# Side-chain swaps in a minibinder against a CdiI immunity protein

The surface that this binder covered was a patchwork of helices and loops, with several acidic side chains, a stretch of small and aromatic residues, and an arginine next to a glutamate. It belonged to a CdiI immunity protein domain-containing protein from Pseudomonadota.

Target sequence: MTYQNIEALGQLLGCYFHQDWTDEFDSDEAAFQVIVDSEPKERLLAGVKEIDALLAASLPEDELRSLMAESAGCYFDPGSEGLTYEQWLKRARQKFAQA

The binder was a helical miniprotein of 86 residues that met the target mainly through its third and fourth helices.

Starting sequence: KRRRRRRREYIKIGLELLHELKDNDDIIKFLAELMKEGVTWVEIVEIAKLIFEKMGTEEEFDEVLDVVSDLWRKYRAEKRRKRRRR

The two are predicted to dock like this:
């Protein structure tokens, strides 16, 4: 069983990085700042835990991509900045944890 | 600015309807209708915060936004497909 809990990430990443997210944000960094300013700390910490579980599962990059893009609904493409989903999720984790 | 004025109007509408928003299902329906009016997710979160601040229950706020977030993501995906048909 490879079930991955991404309920908080769907809300933290999928809702803000929706399919038209570039109409509202100039960069992923701008979106992250709005996320940490808008969401309760409890949800940000739940997102940190979900990222930790995803990284601990050591999923292949194509599986992480599918989980983020299709299940969480995250339309940001980390490849646009030369990053894998693993690398980008570590950046998101850092933002959510230091809030 | 146009986004700030729109946000103010939705906050006002939410406050005027507080007497009608008695349970989580009513709040979910209200927020889902705001999606159809073209509000952003940030605006939905702000309105929800004001509603639940008046009602005094933080646990229900998280539960309601969990449901609404799923609806938001599905709505945005459906809206993009319809736009591409044009």
């Amino acid at each position: 069983m490879t079930y991955q809990n991404i309920e908080a990430l769907g809300q933290l990443l999928g809702c803000y990085f929706h399919q038209d997210w570039t109409d509202e944000f100039d960069s992923d960094e701008a979106a992250f700042q709005v996320i940490v300013d808008s969401e309760p700390k409890e949800r940000l910490l739940a997102g940190v835990k979900e990222i930790d579980a995803l990284l601990a599962a050591s999923l292949p990059e194509d599986e992480l991509r599918s989980l983020m893009a299709e299940s969480a609904g995250c339309y940001f493409d980390p490849g646009s900045e030369g990053l894998t989903y693993e690398q980008w999720l570590k950046r998101a984790r850092q933002k959510f944890a230091q809030a | 600015k146009r986004r700030r004025r729109r946000r103010r109007e939705y906050i006002k509408i939410g406050l005027e309807l507080l007497h009608e928003l008695k349970d989580n299902d009513d709040i979910i329906k209200f927020l889902a209708e705001l999606m159809k009016e073209g509000v952003t997710w940030v605006e939905i979160v702000e309105i929800a915060k004001l509603i639940f601040e008046k009602m005094g229950t933080e646990e229900e706020f998280d539960e309601v936004l969990d449901v609404v977030s799923d609806l938001w993501r599905k709505y945005r995906a459906e809206k993009r497909r319809k736009r591409r048909r044009r």

All structures and outcomes here were computed, and none was confirmed by experiment. Each round applied its swaps to the running best, initially the starting design, and was judged against it.

## Round 1: R3Q and A77L

The binder's Arg3, in helix 1, formed a salt bridge with target Glu24, while its Ala77, in helix 4, grazed target Gln19 and Tyr75. Swapping both was predicted to weaken binding. The variant had no reliable placement on the target, so lost charge pairing and crowding by leucine were only possible causes.

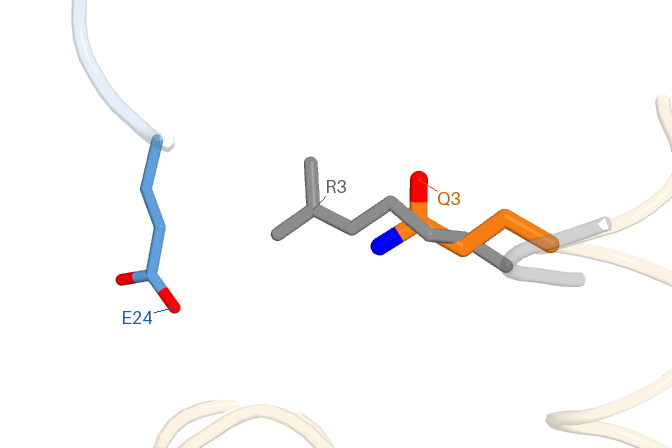
R3Q beside target Glu24, with the old side chain in gray, the new one in orange and the target in blue. Only one of the repeated predictions is pictured each time, with dashes for its possible hydrogen bonds; some don't hold up in repeat predictions, and the text doesn't count them.

## Round 2: K49H, L65F and R80A

Lys49, in binder helix 3, hydrogen-bonded to the backbone of target Ser38. In helix 4, Leu65 brushed target Gln11 and Arg43, and Arg80 lay against target Gln19, bonding to its backbone. Predicted affinity fell, and no convincing complex emerged. Shortening the two basic side chains may have cost their hydrogen bonds, or the phenylalanine may have fitted poorly.

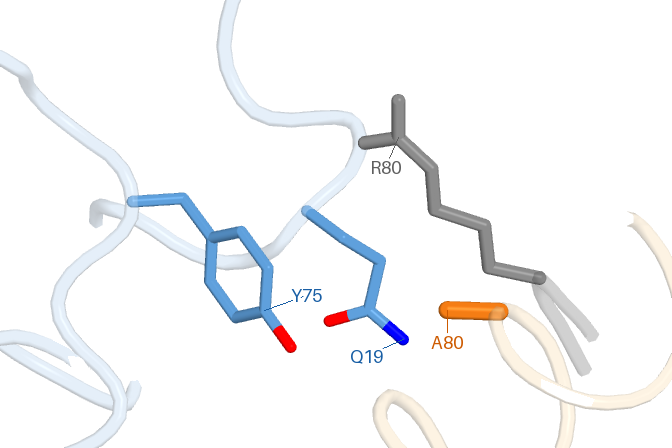
R80A, overlaid on the earlier pose, with target Gln19 and Tyr75.

## Round 3: R3K and W41P

This round changed Arg3, the partner of target Glu24, and Trp41, which rested on target Cys15 and Tyr16 from helix 3. The variant was predicted to bind worse, and its position was uncertain. Lysine kept the charge, whereas proline removed a broad aromatic face and could have distorted the helix, but their effects were not separated.

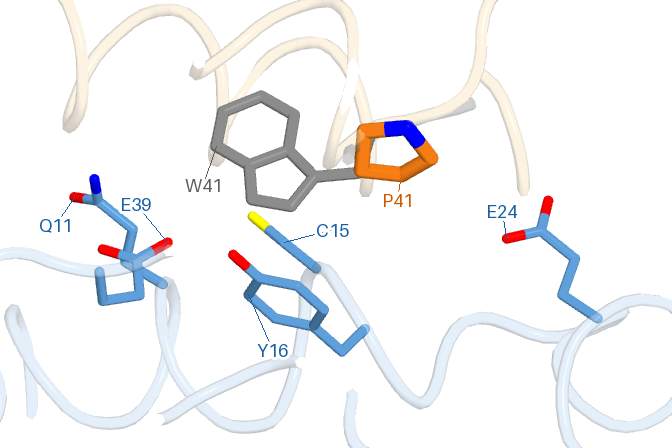
W41P, overlaid on the earlier pose, near target Cys15 and Tyr16.

## Round 4: V42W, S69A and R76L

Binder Val42, in helix 3, touched target Tyr16 and Val34. In helix 4, Ser69 met target Gln11, and Arg76 engaged target His18, Gln19 and Asp20. The combination was predicted to be harmful and gave no dependable arrangement. Tryptophan may have been too large, and leucine could not replace the salt bridge to target Asp20.

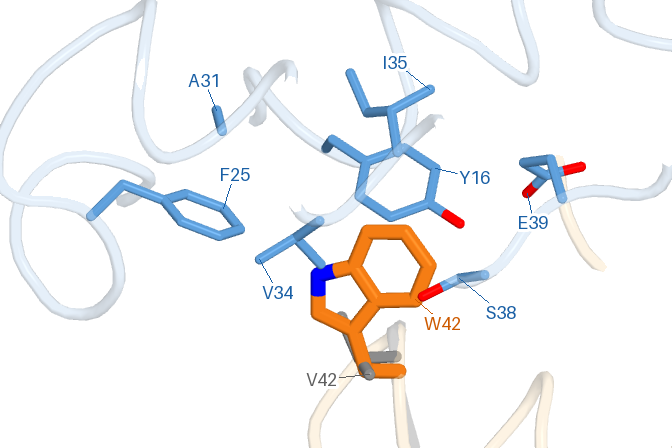
V42W, overlaid on the earlier pose, among target Tyr16, Phe25 and Val34.

## Round 5: S69P, R76K and E78K

All three swaps lay in helix 4, where Ser69 contacted target Gln11, Arg76 spanned target His18 to Asp20, and Glu78 skimmed target Gln19. The resulting design was predicted to bind more weakly, with no clear binding mode. Proline within a helix interrupts backbone hydrogen bonding, making it a plausible but unproven cause.

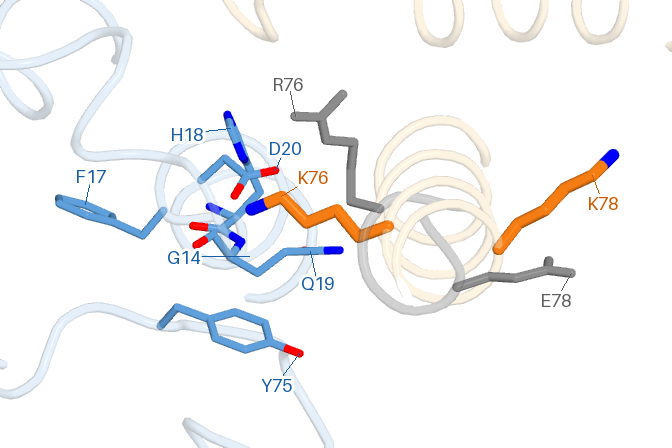
R76K and E78K, overlaid on the earlier pose, near target His18, Gln19 and Asp20.

## Round 6: K49Q, R80K and R83L

Binder Lys49 and Arg80 bonded to the target backbone at Ser38 and Gln19 respectively, and Arg83, late in helix 4, paired with target Asp20. Predicted affinity dropped, and the new contacts could not be trusted. Removing two positive charges may have reduced attraction to this acidic target.

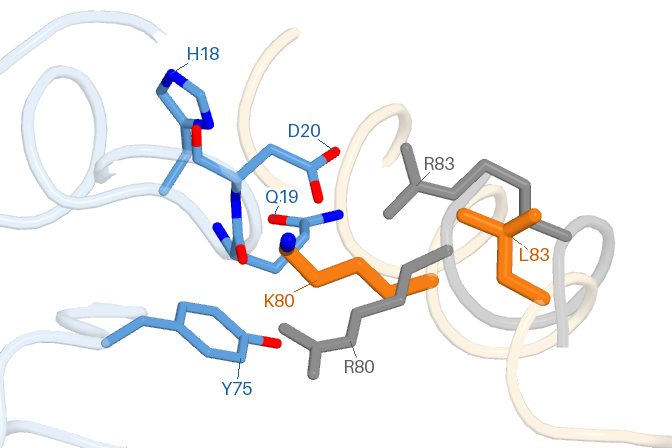
R80K and R83L, overlaid on the earlier pose, with target Gln19, Asp20 and Tyr75.

## Round 7: R73Y

From helix 4, Arg73 stretched across target Gly10, Gly14 and Cys15 and hydrogen-bonded to the backbone of target Ser71 and Ala72. This swap alone was predicted to weaken binding, leaving no well-defined complex. A rigid tyrosine probably could not both lie over the glycines and reach those backbone carbonyls.

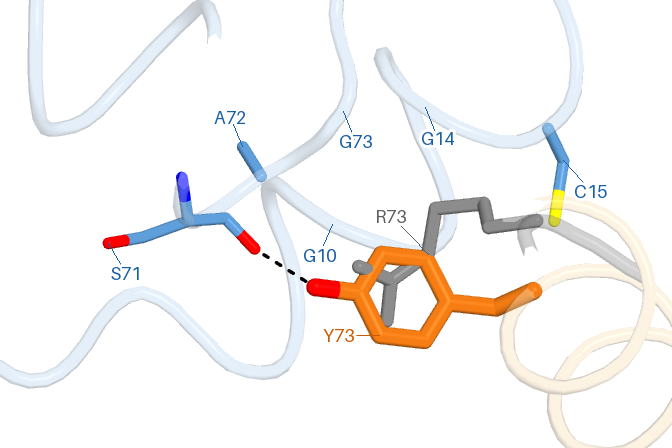
R73Y with target Gly10, Gly14, Cys15, Ser71 and Ala72.

## Round 8: T40N, V42W and S69Q

Thr40, in a binder loop, leaned on target Glu24, Val42 on target Tyr16 and Val34, and Ser69 on target Gln11. Together the swaps were predicted to be harmful, and the binder's placement was again doubtful. Each added bulk, which suggested crowding, although V42W was never tried alone.

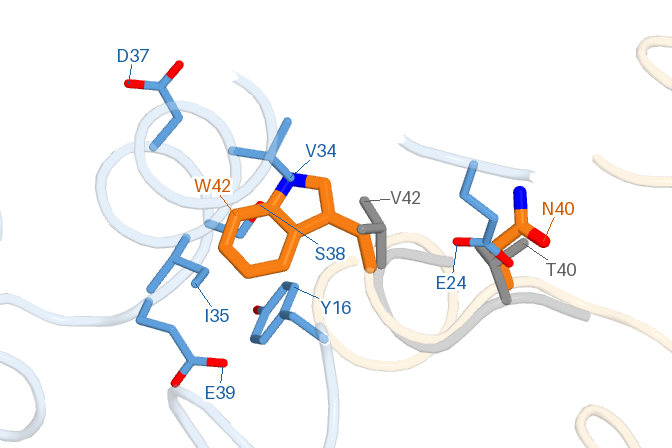
V42W and T40N, overlaid on the earlier pose, near target Tyr16, Glu24 and Val34.

## Round 9: E78I

Binder Glu78 made only glancing contact with target Gln19. With isoleucine there, the design was predicted to bind worse and could not be placed with confidence. So marginal a contact did not explain the result. The starting design remained the running best.

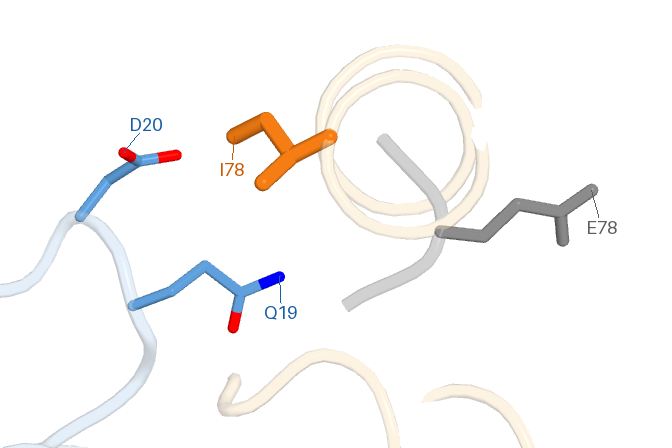
E78I, overlaid on the earlier pose, beside target Gln19 and Asp20.

## Round 10: F61Y and R76Q

In helix 4, Phe61 just reached target Pro40. Binder Arg76 lay against target His18, bonded through its own backbone to target Gln19, and formed a salt bridge with target Asp20. Predicted affinity rose, and this variant became the running best.

Tyr61 made no lasting target contact, while Gln76 stayed against target His18 and hydrogen-bonded to the backbone of target Gln19. Binder Lys79 took over the pairing with target Asp20. Elsewhere, Thr40 gained a hydrogen bond to target Glu24 and Arg80 settled on target Tyr75, though Arg73 lost its bond to target Ala72. Glutamine may have suited this target loop because a neighbor could supply the charge, but neither swap was tested alone.

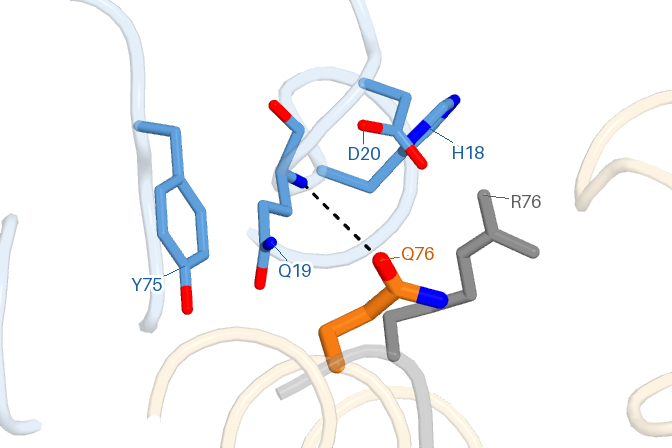
R76Q with target His18, Gln19, Asp20 and Tyr75.

## Round 11: K49R

Binder Lys49 donated a hydrogen bond to the backbone of target Ser38. Arginine was predicted to weaken binding, so lysine stayed. The same bond formed in the variant, leaving the loss unexplained by contacts. Histidine and glutamine had also fared poorly here, though only alongside other swaps.

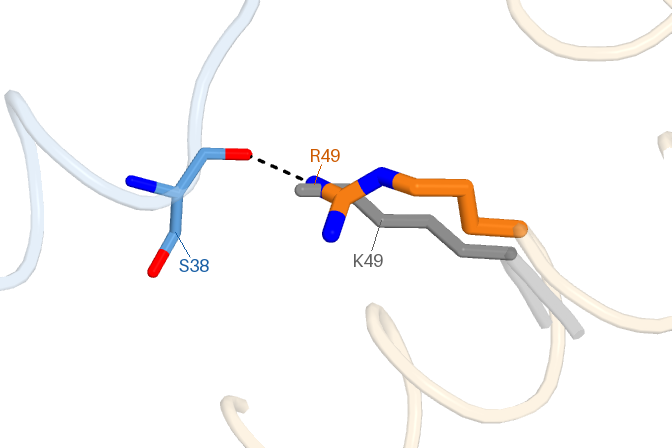
K49R beside target Ser38.

## Round 12: D62H

Asp62, in helix 4, formed a salt bridge with target Arg43 but sat near the like charge of target Glu42. The swap was predicted to be harmless, leaving affinity about the same, and was not carried forward. His62 rested on target Pro40. New packing and relief from repulsion may have offset the lost salt bridge.

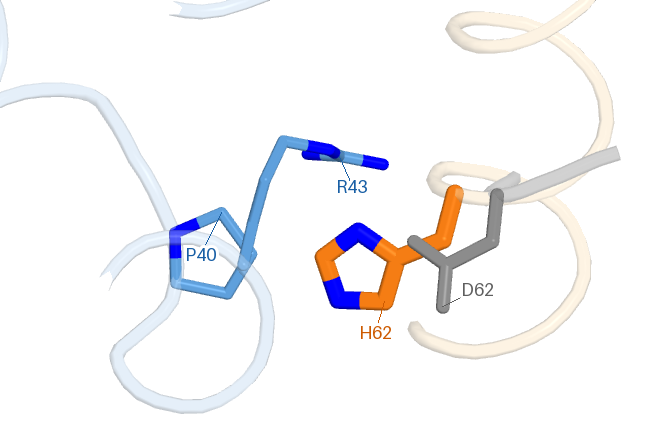
D62H with target Pro40 and Arg43.

## Round 13: W72Y

Trp72, in helix 4, covered target Cys15 and His18 and hydrogen-bonded to the cysteine's backbone. The tyrosine variant was predicted to bind more tightly and became the running best. Tyr72 touched the same residues without that hydrogen bond. The bond was apparently dispensable, and the smaller ring may have fitted more comfortably.

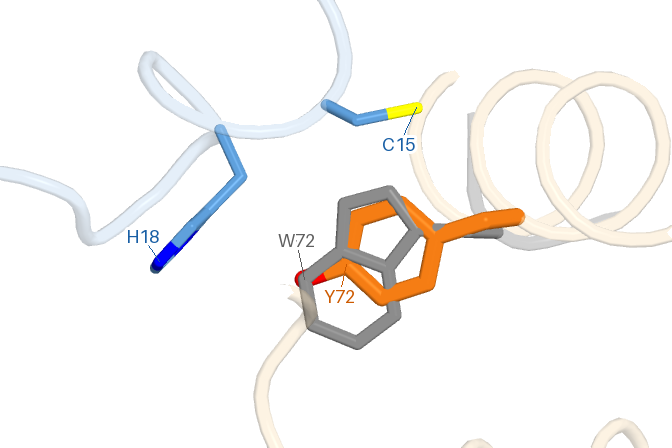
W72Y against target Cys15 and His18.

## Round 14: S69T

Binder Ser69 sat against target Gln11. Threonine added just a methyl group, yet predicted affinity fell sharply, and the swap was dropped.

Thr69 met target Cys15 instead, and distant contacts shifted. Binder Val42 moved from target Tyr16 to Phe25, Tyr61 replaced Lys49 in bonding to target Ser38, and Asp62 traded its salt bridge with target Arg43 for contact with Pro40. The branched side chain probably nudged the whole binder out of register.

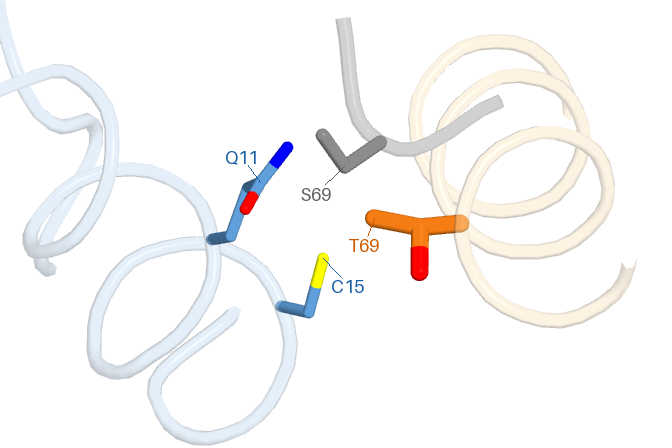
S69T with target Gln11 and Cys15.

## Round 15: L65F

In the running best, binder Leu65 only brushed target Gln11. With phenylalanine, now tried alone, the design was predicted to bind far more weakly, so leucine was retained. Phe65 grazed target Arg43, and the backbone of binder Gln76 lost a hydrogen bond to target Gln19. These small changes hardly explained so large a loss, though the ring may have altered how helix 4 sat.

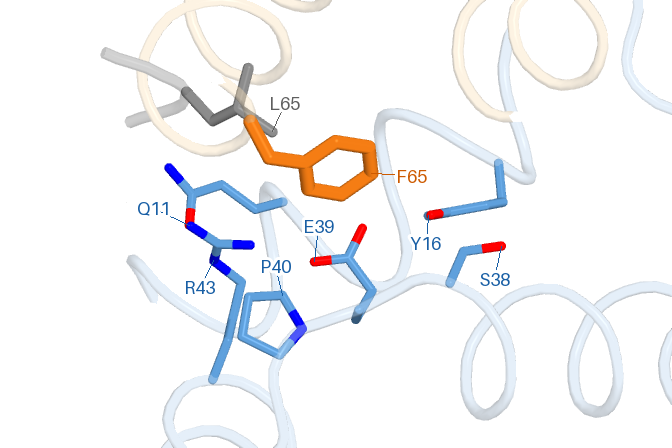
L65F among target Gln11, Tyr16, Pro40 and Arg43.

## Round 16: K1S, V39A and D62M

Lys1 and Val39 lay in binder loops without persistent target contacts, while Asp62 paired with target Arg43. The set was predicted to strengthen binding, and all three swaps were kept.

Ser1 and Ala39 likewise had no regular partner on the target. Met62 spread across target Pro40, Glu42 and Arg43, and binder Val42 lost touch with target Val34. A flexible, uncharged methionine may have suited the proline ring and the carbon stems of its charged neighbors, although the loop swaps could also have contributed.

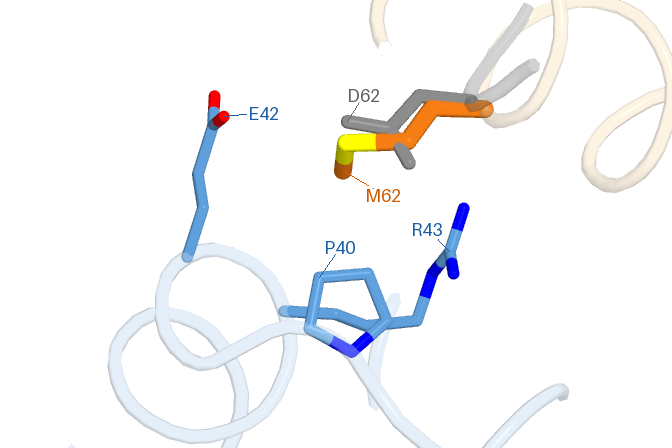
D62M with target Pro40, Glu42 and Arg43.

## The resulting design

The best design overall carried K1S, V39A, F61Y, D62M, W72Y and R76Q. It was predicted to bind far better than the start, with a confidently modelled interface.

Final sequence: SRRRRRRREYIKIGLELLHELKDNDDIIKFLAELMKEGATWVEIVEIAKLIFEKMGTEEEYMEVLDVVSDLYRKYQAEKRRKRRRR

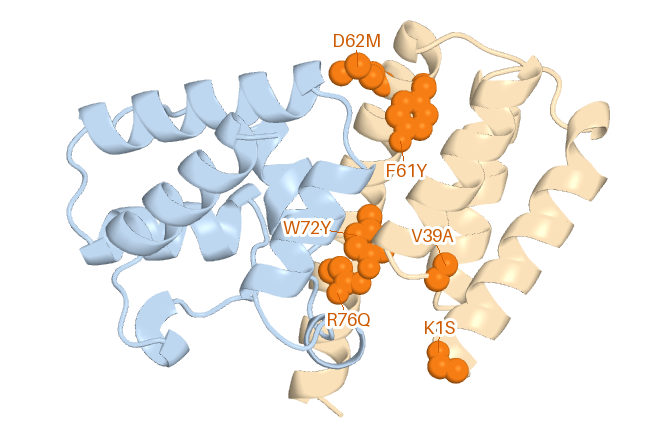
The whole final complex, with the target in pale blue, the binder in pale orange and the changed side chains as orange spheres.

## What this target wanted from a binder

The predictions favored an interface carried mainly by helix 4. Single swaps gave the clearest preferences: leucine over phenylalanine at 65, a small serine at 69 against target Gln11, tyrosine at 72 over target Cys15 and His18, and arginine at 73 reaching the target backbone. Lysine was preferred at 49, as was glutamate at 78, for reasons the contacts left unclear.

Combined swaps lent less direct support to methionine at 62 and a neutral, polar glutamine at 76. In the final model, binder Trp41 and Val42 supplied nonpolar packing around target Tyr16, and binder Arg3 and Thr40 met target Glu24. Binder Asp66 paired with target Arg43, while the basic Lys79, Arg80 and Arg83 lined the target loop bearing Gln19 and Asp20.

The predictions argued most strongly against extra bulk at binder positions 65 and 69, even where the existing contact looked light. They also disfavored combinations that put proline into the contacting helices or stripped several positive charges from the face against this acidic surface.